The target is a Gcp-like domain-containing protein from Candidatus Uhrbacteria, or possibly one domain of it: MFTLLIRAQDIHFFEIGLGQNNFLLQQKREELSPEQLLLCITQALEQWHISQAHISKMIVVTGPGSCTASRMSVTIANTFAYVHHLPLVALSADPQESLIQIWTRALVEPARIVAMPTYTQKPHITFSYS

The starting design is an 87-residue minibinder: MSEYARDGRNLVTQLMKLHEWLGVKEPLAFVIEAENPPPEVEKEVREAAEEISEESGFEIDVEVSPDPDDPSITRFTVIVQPKKKNQ

Predicted starting complex, target first:
């Protein structure tokens, strides 16, 4: 069972991590637009031979950074965790922080049901599922 | 087009793709909160939702309500689900 980490603080590239047993095993950095984040995630899982059913935890970086990228990453993480009933860890990160540093901090963060983007300006987007 | 409508359009597109990838049948929803939005924002959000719905296999509903705890906040609830078979 794996943990999936998604990070989209910059509008020009995304990072995706795959971990198991507290170790970050795989990471991928792609230069894509925010609208392609889901495609990037699905391609990474395919490359790593991981199905949706093998993911048991989500980690999402909420920002700071591009509002568009933060909204997209949080939306994907919230929806995936909701549908699969997974624990979700959300944290902000300095854009200079490495993915392994983010992974390490996330290991000790409490899980939540809904992540919120970290904004410096409006608009705010919240999520509700029923 | 307002920032709210643009962000809503992008999120609806992602929810439609997630809906297909996850294989769910239930509606998926998100809420956009706006502080004292100009009157045209609701029209823009509804028009974007209608435009996307006409161009896709998804029904996009928009519900507008005030935040019960903060009267300066307007909530735009956007609900995404596949269109019925008979349409």

The site is a largely helical surface, where the target's L38, M72, I76 and F80 form a hydrophobic patch with R71 and E35 nearby. The binder lays its first helix across this patch, and its D7 forms a salt bridge with the target's R71. All structures are models, and every effect on binding is computed rather than measured. Mutations are always in the binder, and the residues they contact belong to the target.

## Candidate 1: L18V and W21T

Both positions lie in the first helix. L18 rests against L38, I76 and T79, while W21 covers L38, T42, L45, Q52 and F80 and hydrogen-bonds to Q52 through its backbone. The pair brings a large predicted loss, with no reliable model of the complex. Smaller, beta-branched side chains probably underfill the patch and suit a helix less well.

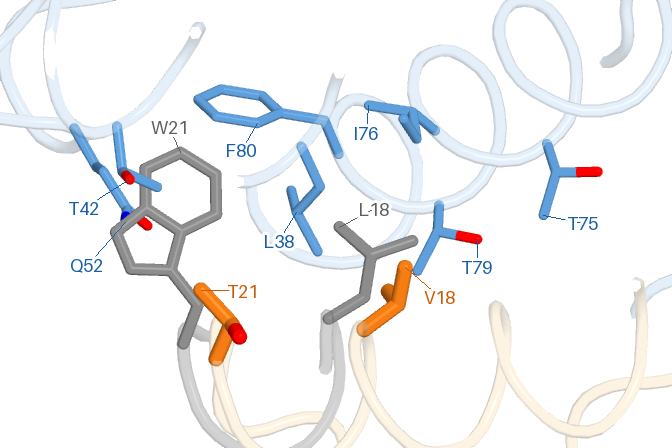
W21T and L18V near the target's L38, I76 and F80, with old side chains gray, new ones orange and target residues blue. Dashes in these pictures mark polar contacts in a single prediction; some don't hold up in repeat predictions, and the text doesn't count them.

## Candidate 2: D7N and W21E

D7N removes the charge that pairs with R71, and W21E replaces the ring lying on L38 and F80. This candidate is predicted to bind far more weakly and cannot be placed with confidence. Losing the salt bridge and putting a carboxylate on nonpolar surface could each contribute.

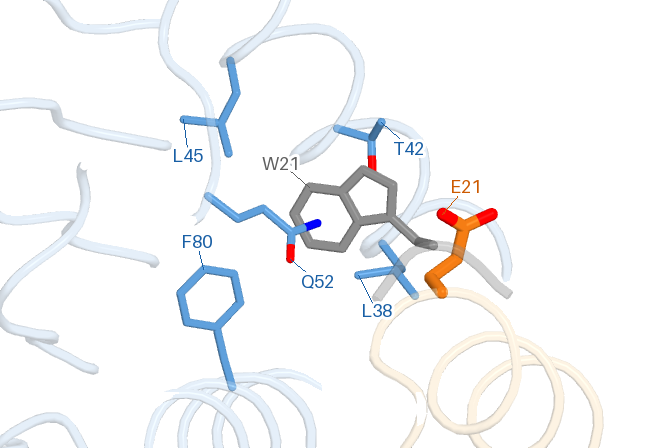
W21E beside the target's L38, T42 and F80.

## Candidate 3: Q14I and E33A

Q14, in the helix, touches M72 and hydrogen-bonds to the backbone of the target's E35. E33, on the first strand, grazes P123, H124 and T126. Predicted binding is essentially unchanged, and the starting design stays. I14 keeps the M72 contact without the hydrogen bond, suggesting that this bond is dispensable, while A33 remains peripheral.

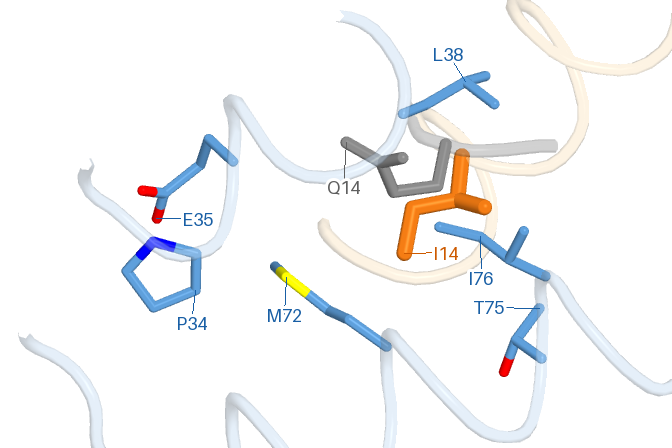
Q14I near the target's E35 and M72.

## Candidate 4: E3A and W21F

E3, early in the helix, has no lasting target contact, whereas W21 spans the surface from L38 to F80. The result is expected to be a weaker binder. F21 retains T42, Q52 and F80 but loses L38 and L45, and A3 stays clear of the target. The smaller ring probably covers too little.

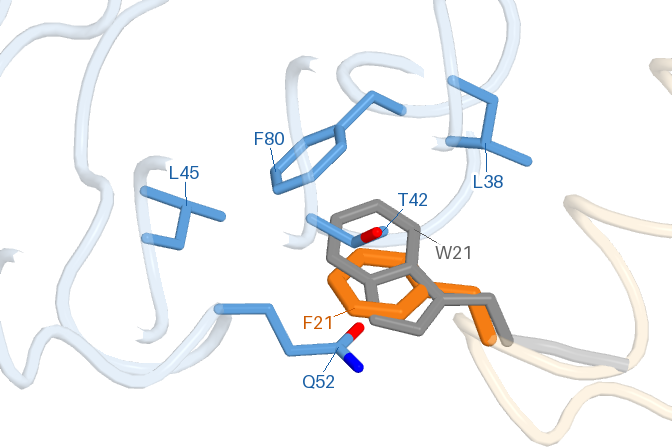
W21F with the target's L38, L45 and F80.

## Candidate 5: L18W and A29H

L18 sits against L38, I76 and T79, and the strand residue A29 brushes S128 and Y129. Enlarging both gives a large predicted loss. No dependable binding arrangement emerges. Tryptophan may be too bulky at 18, although the histidine could share responsibility.

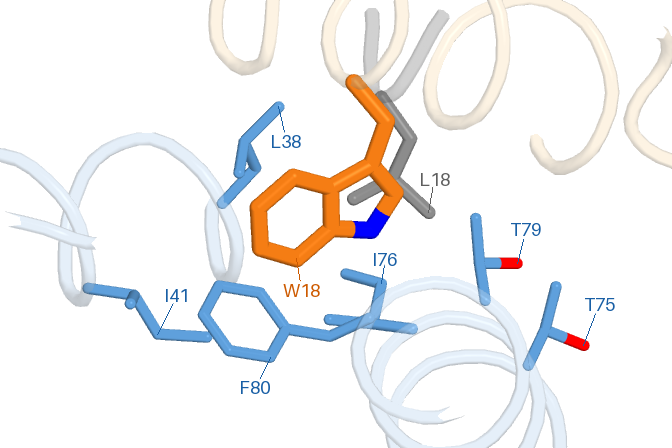
L18W among the target's L38, I76 and T79.

## Candidate 6: L11D and L18I

L11 lies in the helix against R71 and T75, and L18 against L38, I76 and T79. The candidate is predicted to bind more weakly, and its placement is uncertain. Aspartate gives up nonpolar packing, for which a nearby arginine may not compensate, and isoleucine's branch may fit poorly at 18.

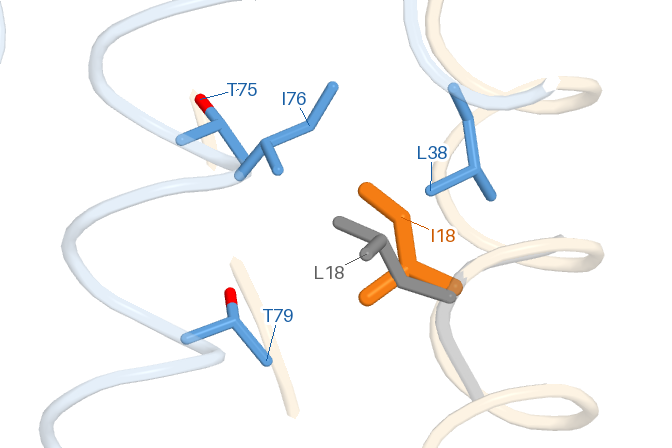
L18I beside the target's L38, I76 and T79.

## Candidate 7: L18A and L22P

L22, at the end of the helix, meets F80 and V83, one turn beyond L18 and its contacts with L38, I76 and T79. A much weaker binder is expected, and modelling yields no trustworthy complex. Alanine probably leaves a cavity, and proline can disrupt the helix.

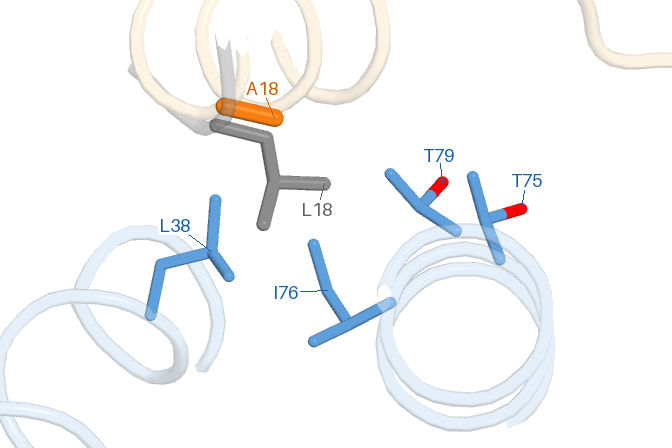
L18A facing the target's L38, I76 and T79.

## Candidate 8: Q14T and L18M

Q14 contacts M72 and the backbone of the target's E35, while L18 contacts L38, I76 and T79. Together the mutations produce a large predicted gain, and this becomes the best design so far.

T14 gives up the hydrogen bond but nestles against L38, M72 and I76. M18 keeps leucine's partners and adds F80. The binder also settles differently, letting its loop residue E26 touch and hydrogen-bond to Y82. A compact side chain beside a long, flexible one plausibly fits the patch better, but neither can be credited alone.

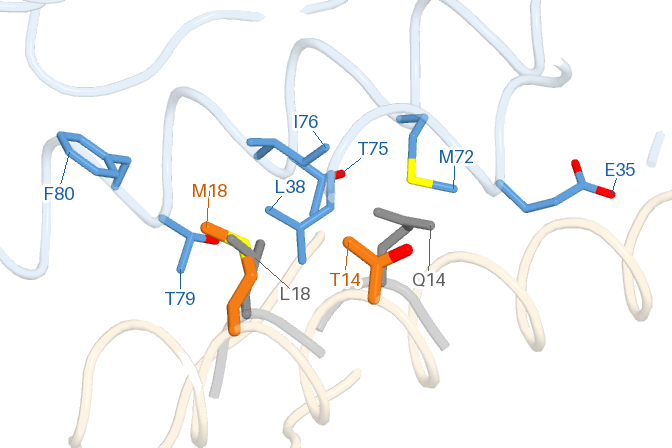
L18M and Q14T with the target's L38, M72, I76 and F80.

## Candidate 9: Y4D and L11I

In the best design so far, Y4, near the start of the helix, has no persistent partner, and L11 touches R71, M72 and T75. These mutations cause a large predicted loss. D4 makes no lasting contact and I11 keeps only R71. As the binder moves, its E26 and L28 leave Y82. Isoleucine's shape may be the problem, though a charge effect at 4 remains possible.

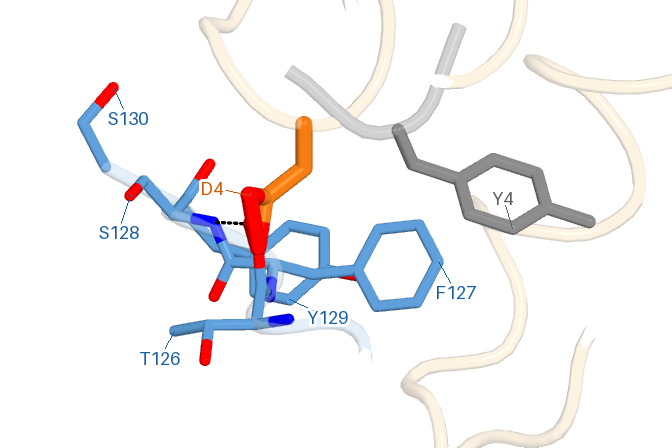
Y4D near the target's F127, S128 and Y129.

## Candidate 10: L11I and L15V

L11 contacts R71, M72 and T75, and L15, a turn along the helix, contacts T75 and T79. This candidate is predicted to bind much more weakly. I11 exchanges its partners for I125, and V15 only skims T75. The repositioned binder gains contacts through Y4 and N10, but its L28 loses T79. Isoleucine again appears unable to reproduce leucine's fit at 11.

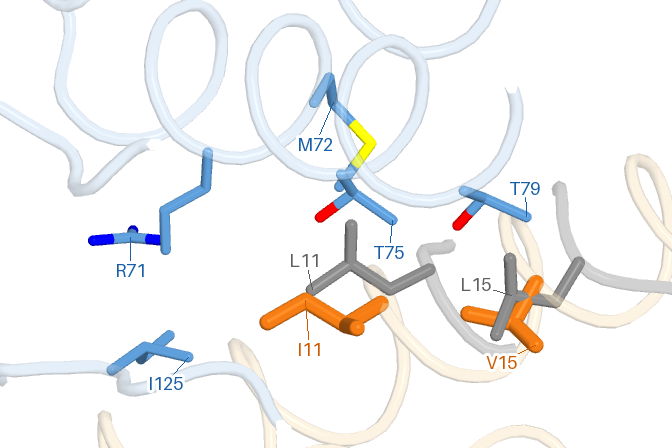
L11I and L15V with the target's R71, T75, T79 and I125.

## Candidate 11: F30I and E33D

On the strand, F30 lightly touches T75 and E33 grazes M116. The outcome is a predicted loss. I30 sits more firmly on T75 and D33 brushes H124, but the binder shifts, separating its L15 from T75 and its E26 from Y82. The local improvement seems to cost more elsewhere.

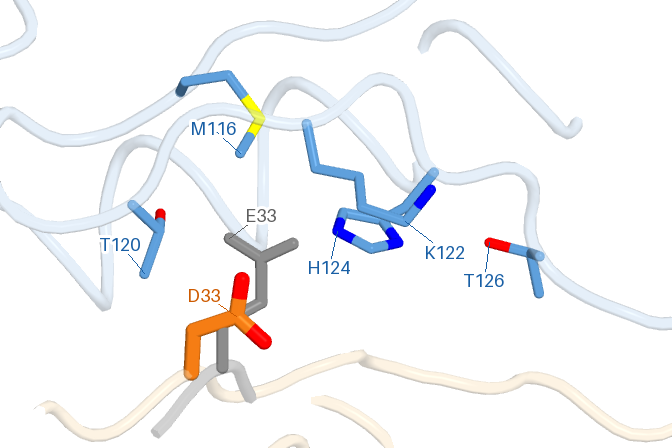
E33D near the target's M116 and H124.

## Candidate 12: N10Q and L28N

The helix residue N10 touches the target's E35, and the strand residue L28 lies on T79 and Y82. The candidate is expected to be a far weaker binder. Q10 adds a hydrogen bond to that glutamate, but N28 merely grazes Y129. In the altered arrangement, L15 loses T79 and E26 loses Y82. The new bond probably cannot repay the lost nonpolar packing.

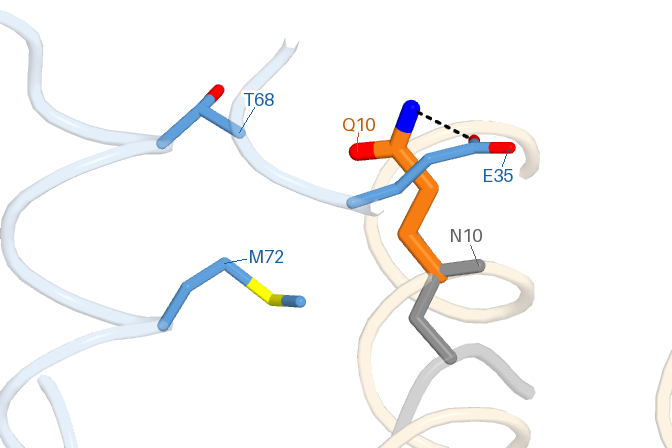
N10Q beside the target's E35, T68 and M72.

## Candidate 13: Y4W and L11F

Y4 has no regular target partner, while L11 meets R71, M72 and T75. With larger rings at both positions, the design is predicted to bind far more weakly. W4 reaches Y129, but F11 loses R71. The binder's T14 and L15 part from L38 and T79, respectively, and the Y82 hydrogen bond disappears. Added bulk may push the helix out of place.

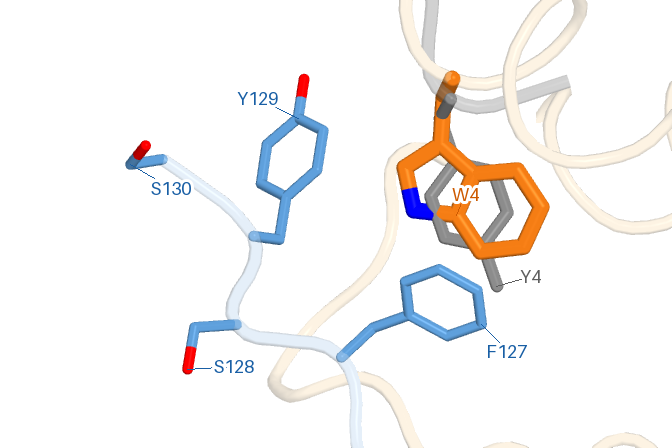
Y4W beside the target's F127 and Y129.

## Candidate 14: W21Q and L22T

W21 covers L38, T42, L45, Q52 and F80, and L22 adjoins F80 and V83. Making both polar leads to a large predicted loss. Q21 only brushes L38, T42 and Q52, T22 retains just V83, and the shifted binder's E26 no longer rests on Y82. Neither new residue covers F80, which likely explains much of the loss.

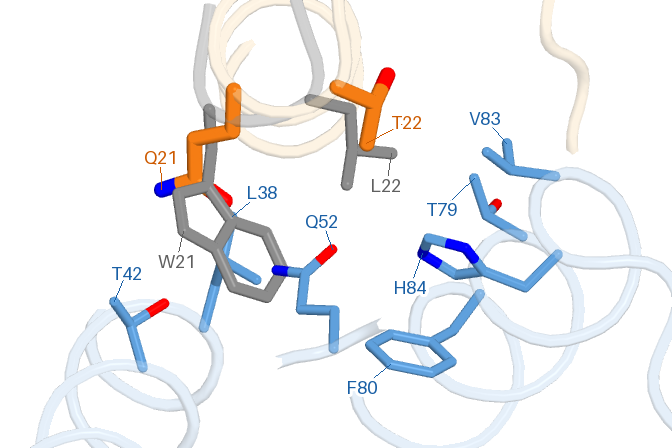
W21Q and L22T near the target's Q52, F80 and V83.

## Candidate 15: T14R and E35H

T14 fits against L38, M72 and I76, and the binder's own E35, on the strand, grazes P123 and F127. A far weaker binder is expected. R14 hydrogen-bonds to the backbone of the target's P34 and E35 and keeps M72, but abandons L38 and I76. H35 stays marginal. The binder moves, losing the contact from L15 to T79 and the Y82 hydrogen bond. Arginine appears too long and polar for this spot.

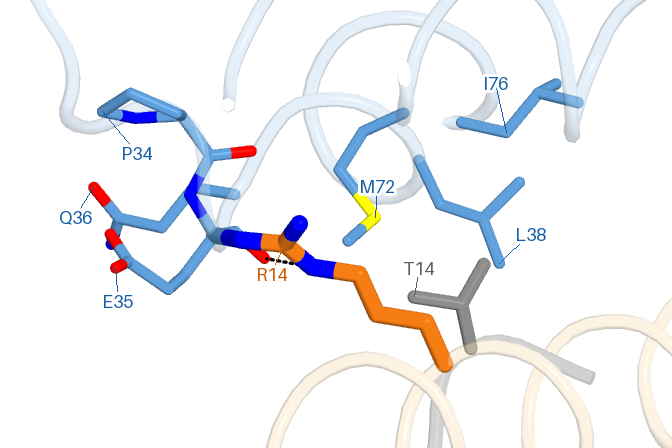
T14R with the target's P34, E35, L38 and M72.

## Candidate 16: K17M and P27N

K17, in the helix, makes slight contact with L38, as does the loop residue P27 with Y82. The change is a large predicted loss. M17 engages L38 more fully, but N27 has no stable partner, and its neighbours E26 and L28 stop resting on Y82. Proline's rigidity may have been holding them in position.

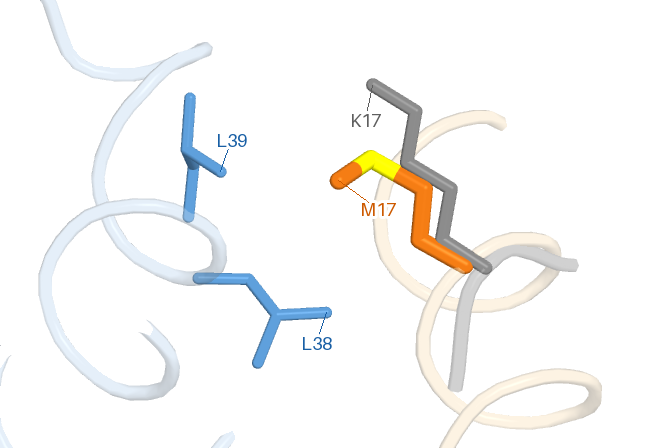
K17M beside the target's L38 and L39.

## Candidate 17: G8A and L15V

G8, in the helix, has no sustained target contact, and L15 rests on T75 and T79. This candidate is predicted to bind more tightly, and both mutations are kept.

A8 remains off the target and V15 only skims T75. The binder shifts, however, bringing its I32 against R71 and letting its E33 backbone hydrogen-bond to that arginine. Alanine may stabilize the helix, and the smaller valine may let the strand approach, but their contributions are not separated. L15V also appeared in candidate 10, so its value may depend on the accompanying mutation.

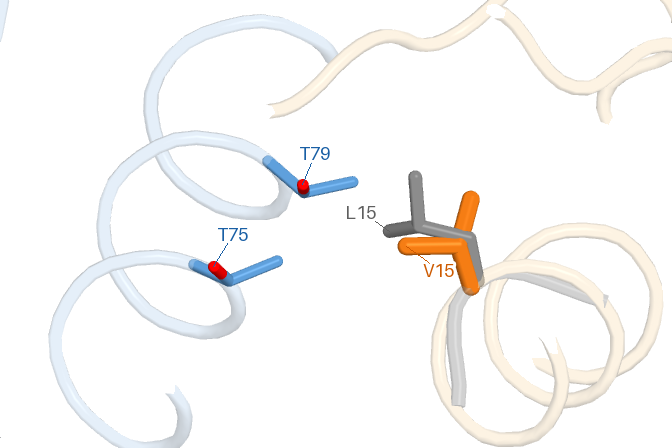
L15V near the target's T75 and T79.

## What the target wants

The best design overall is candidate 17, carrying G8A, Q14T, L15V and L18M: MSEYARDARNLVTTVMKMHEWLGVKEPLAFVIEAENPPPEVEKEVREAAEEISEESGFEIDVEVSPDPDDPSITRFTVIVQPKKKNQ

It has a confidently modelled interface and is predicted to bind far more tightly than the starting design.

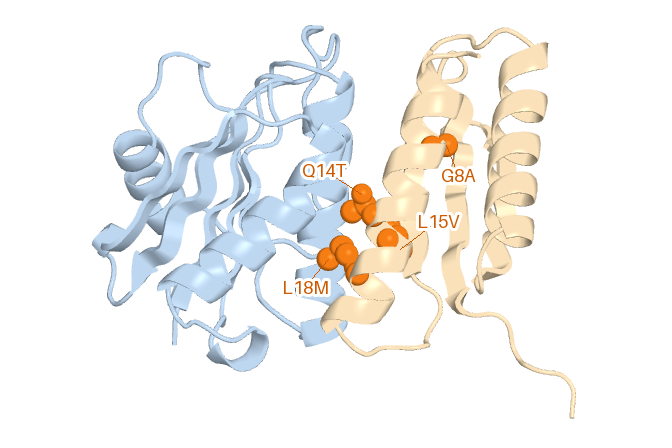
The final complex, with the target pale blue, the binder pale orange and side chains that differ from the start as orange spheres.

The predictions favor a closely fitted, mostly nonpolar helix face. On the binder, this means leucine at 11 against R71, M72 and T75, compact threonine at 14 paired with flexible methionine at 18 over L38 and I76, and tryptophan at 21 with leucine at 22 around F80. Alanine at 8 and valine at 15 are favored as a pair.

At the edges, the models support keeping the binder's D7 and the backbone of its E33 bonded to the target's R71. They also favor retaining E26, P27 and L28 beside the target's Y82, whose contacts weaken in many of the predicted losses.

Because mutations came in pairs, the warnings are inferences. The predictions argue against smaller or polar residues at 21 and 22, isoleucine, aspartate or phenylalanine at 11, arginine at 14, and tiny, beta-branched or very bulky residues at 18. They also discourage gaining an isolated contact at the expense of packing across the hydrophobic patch.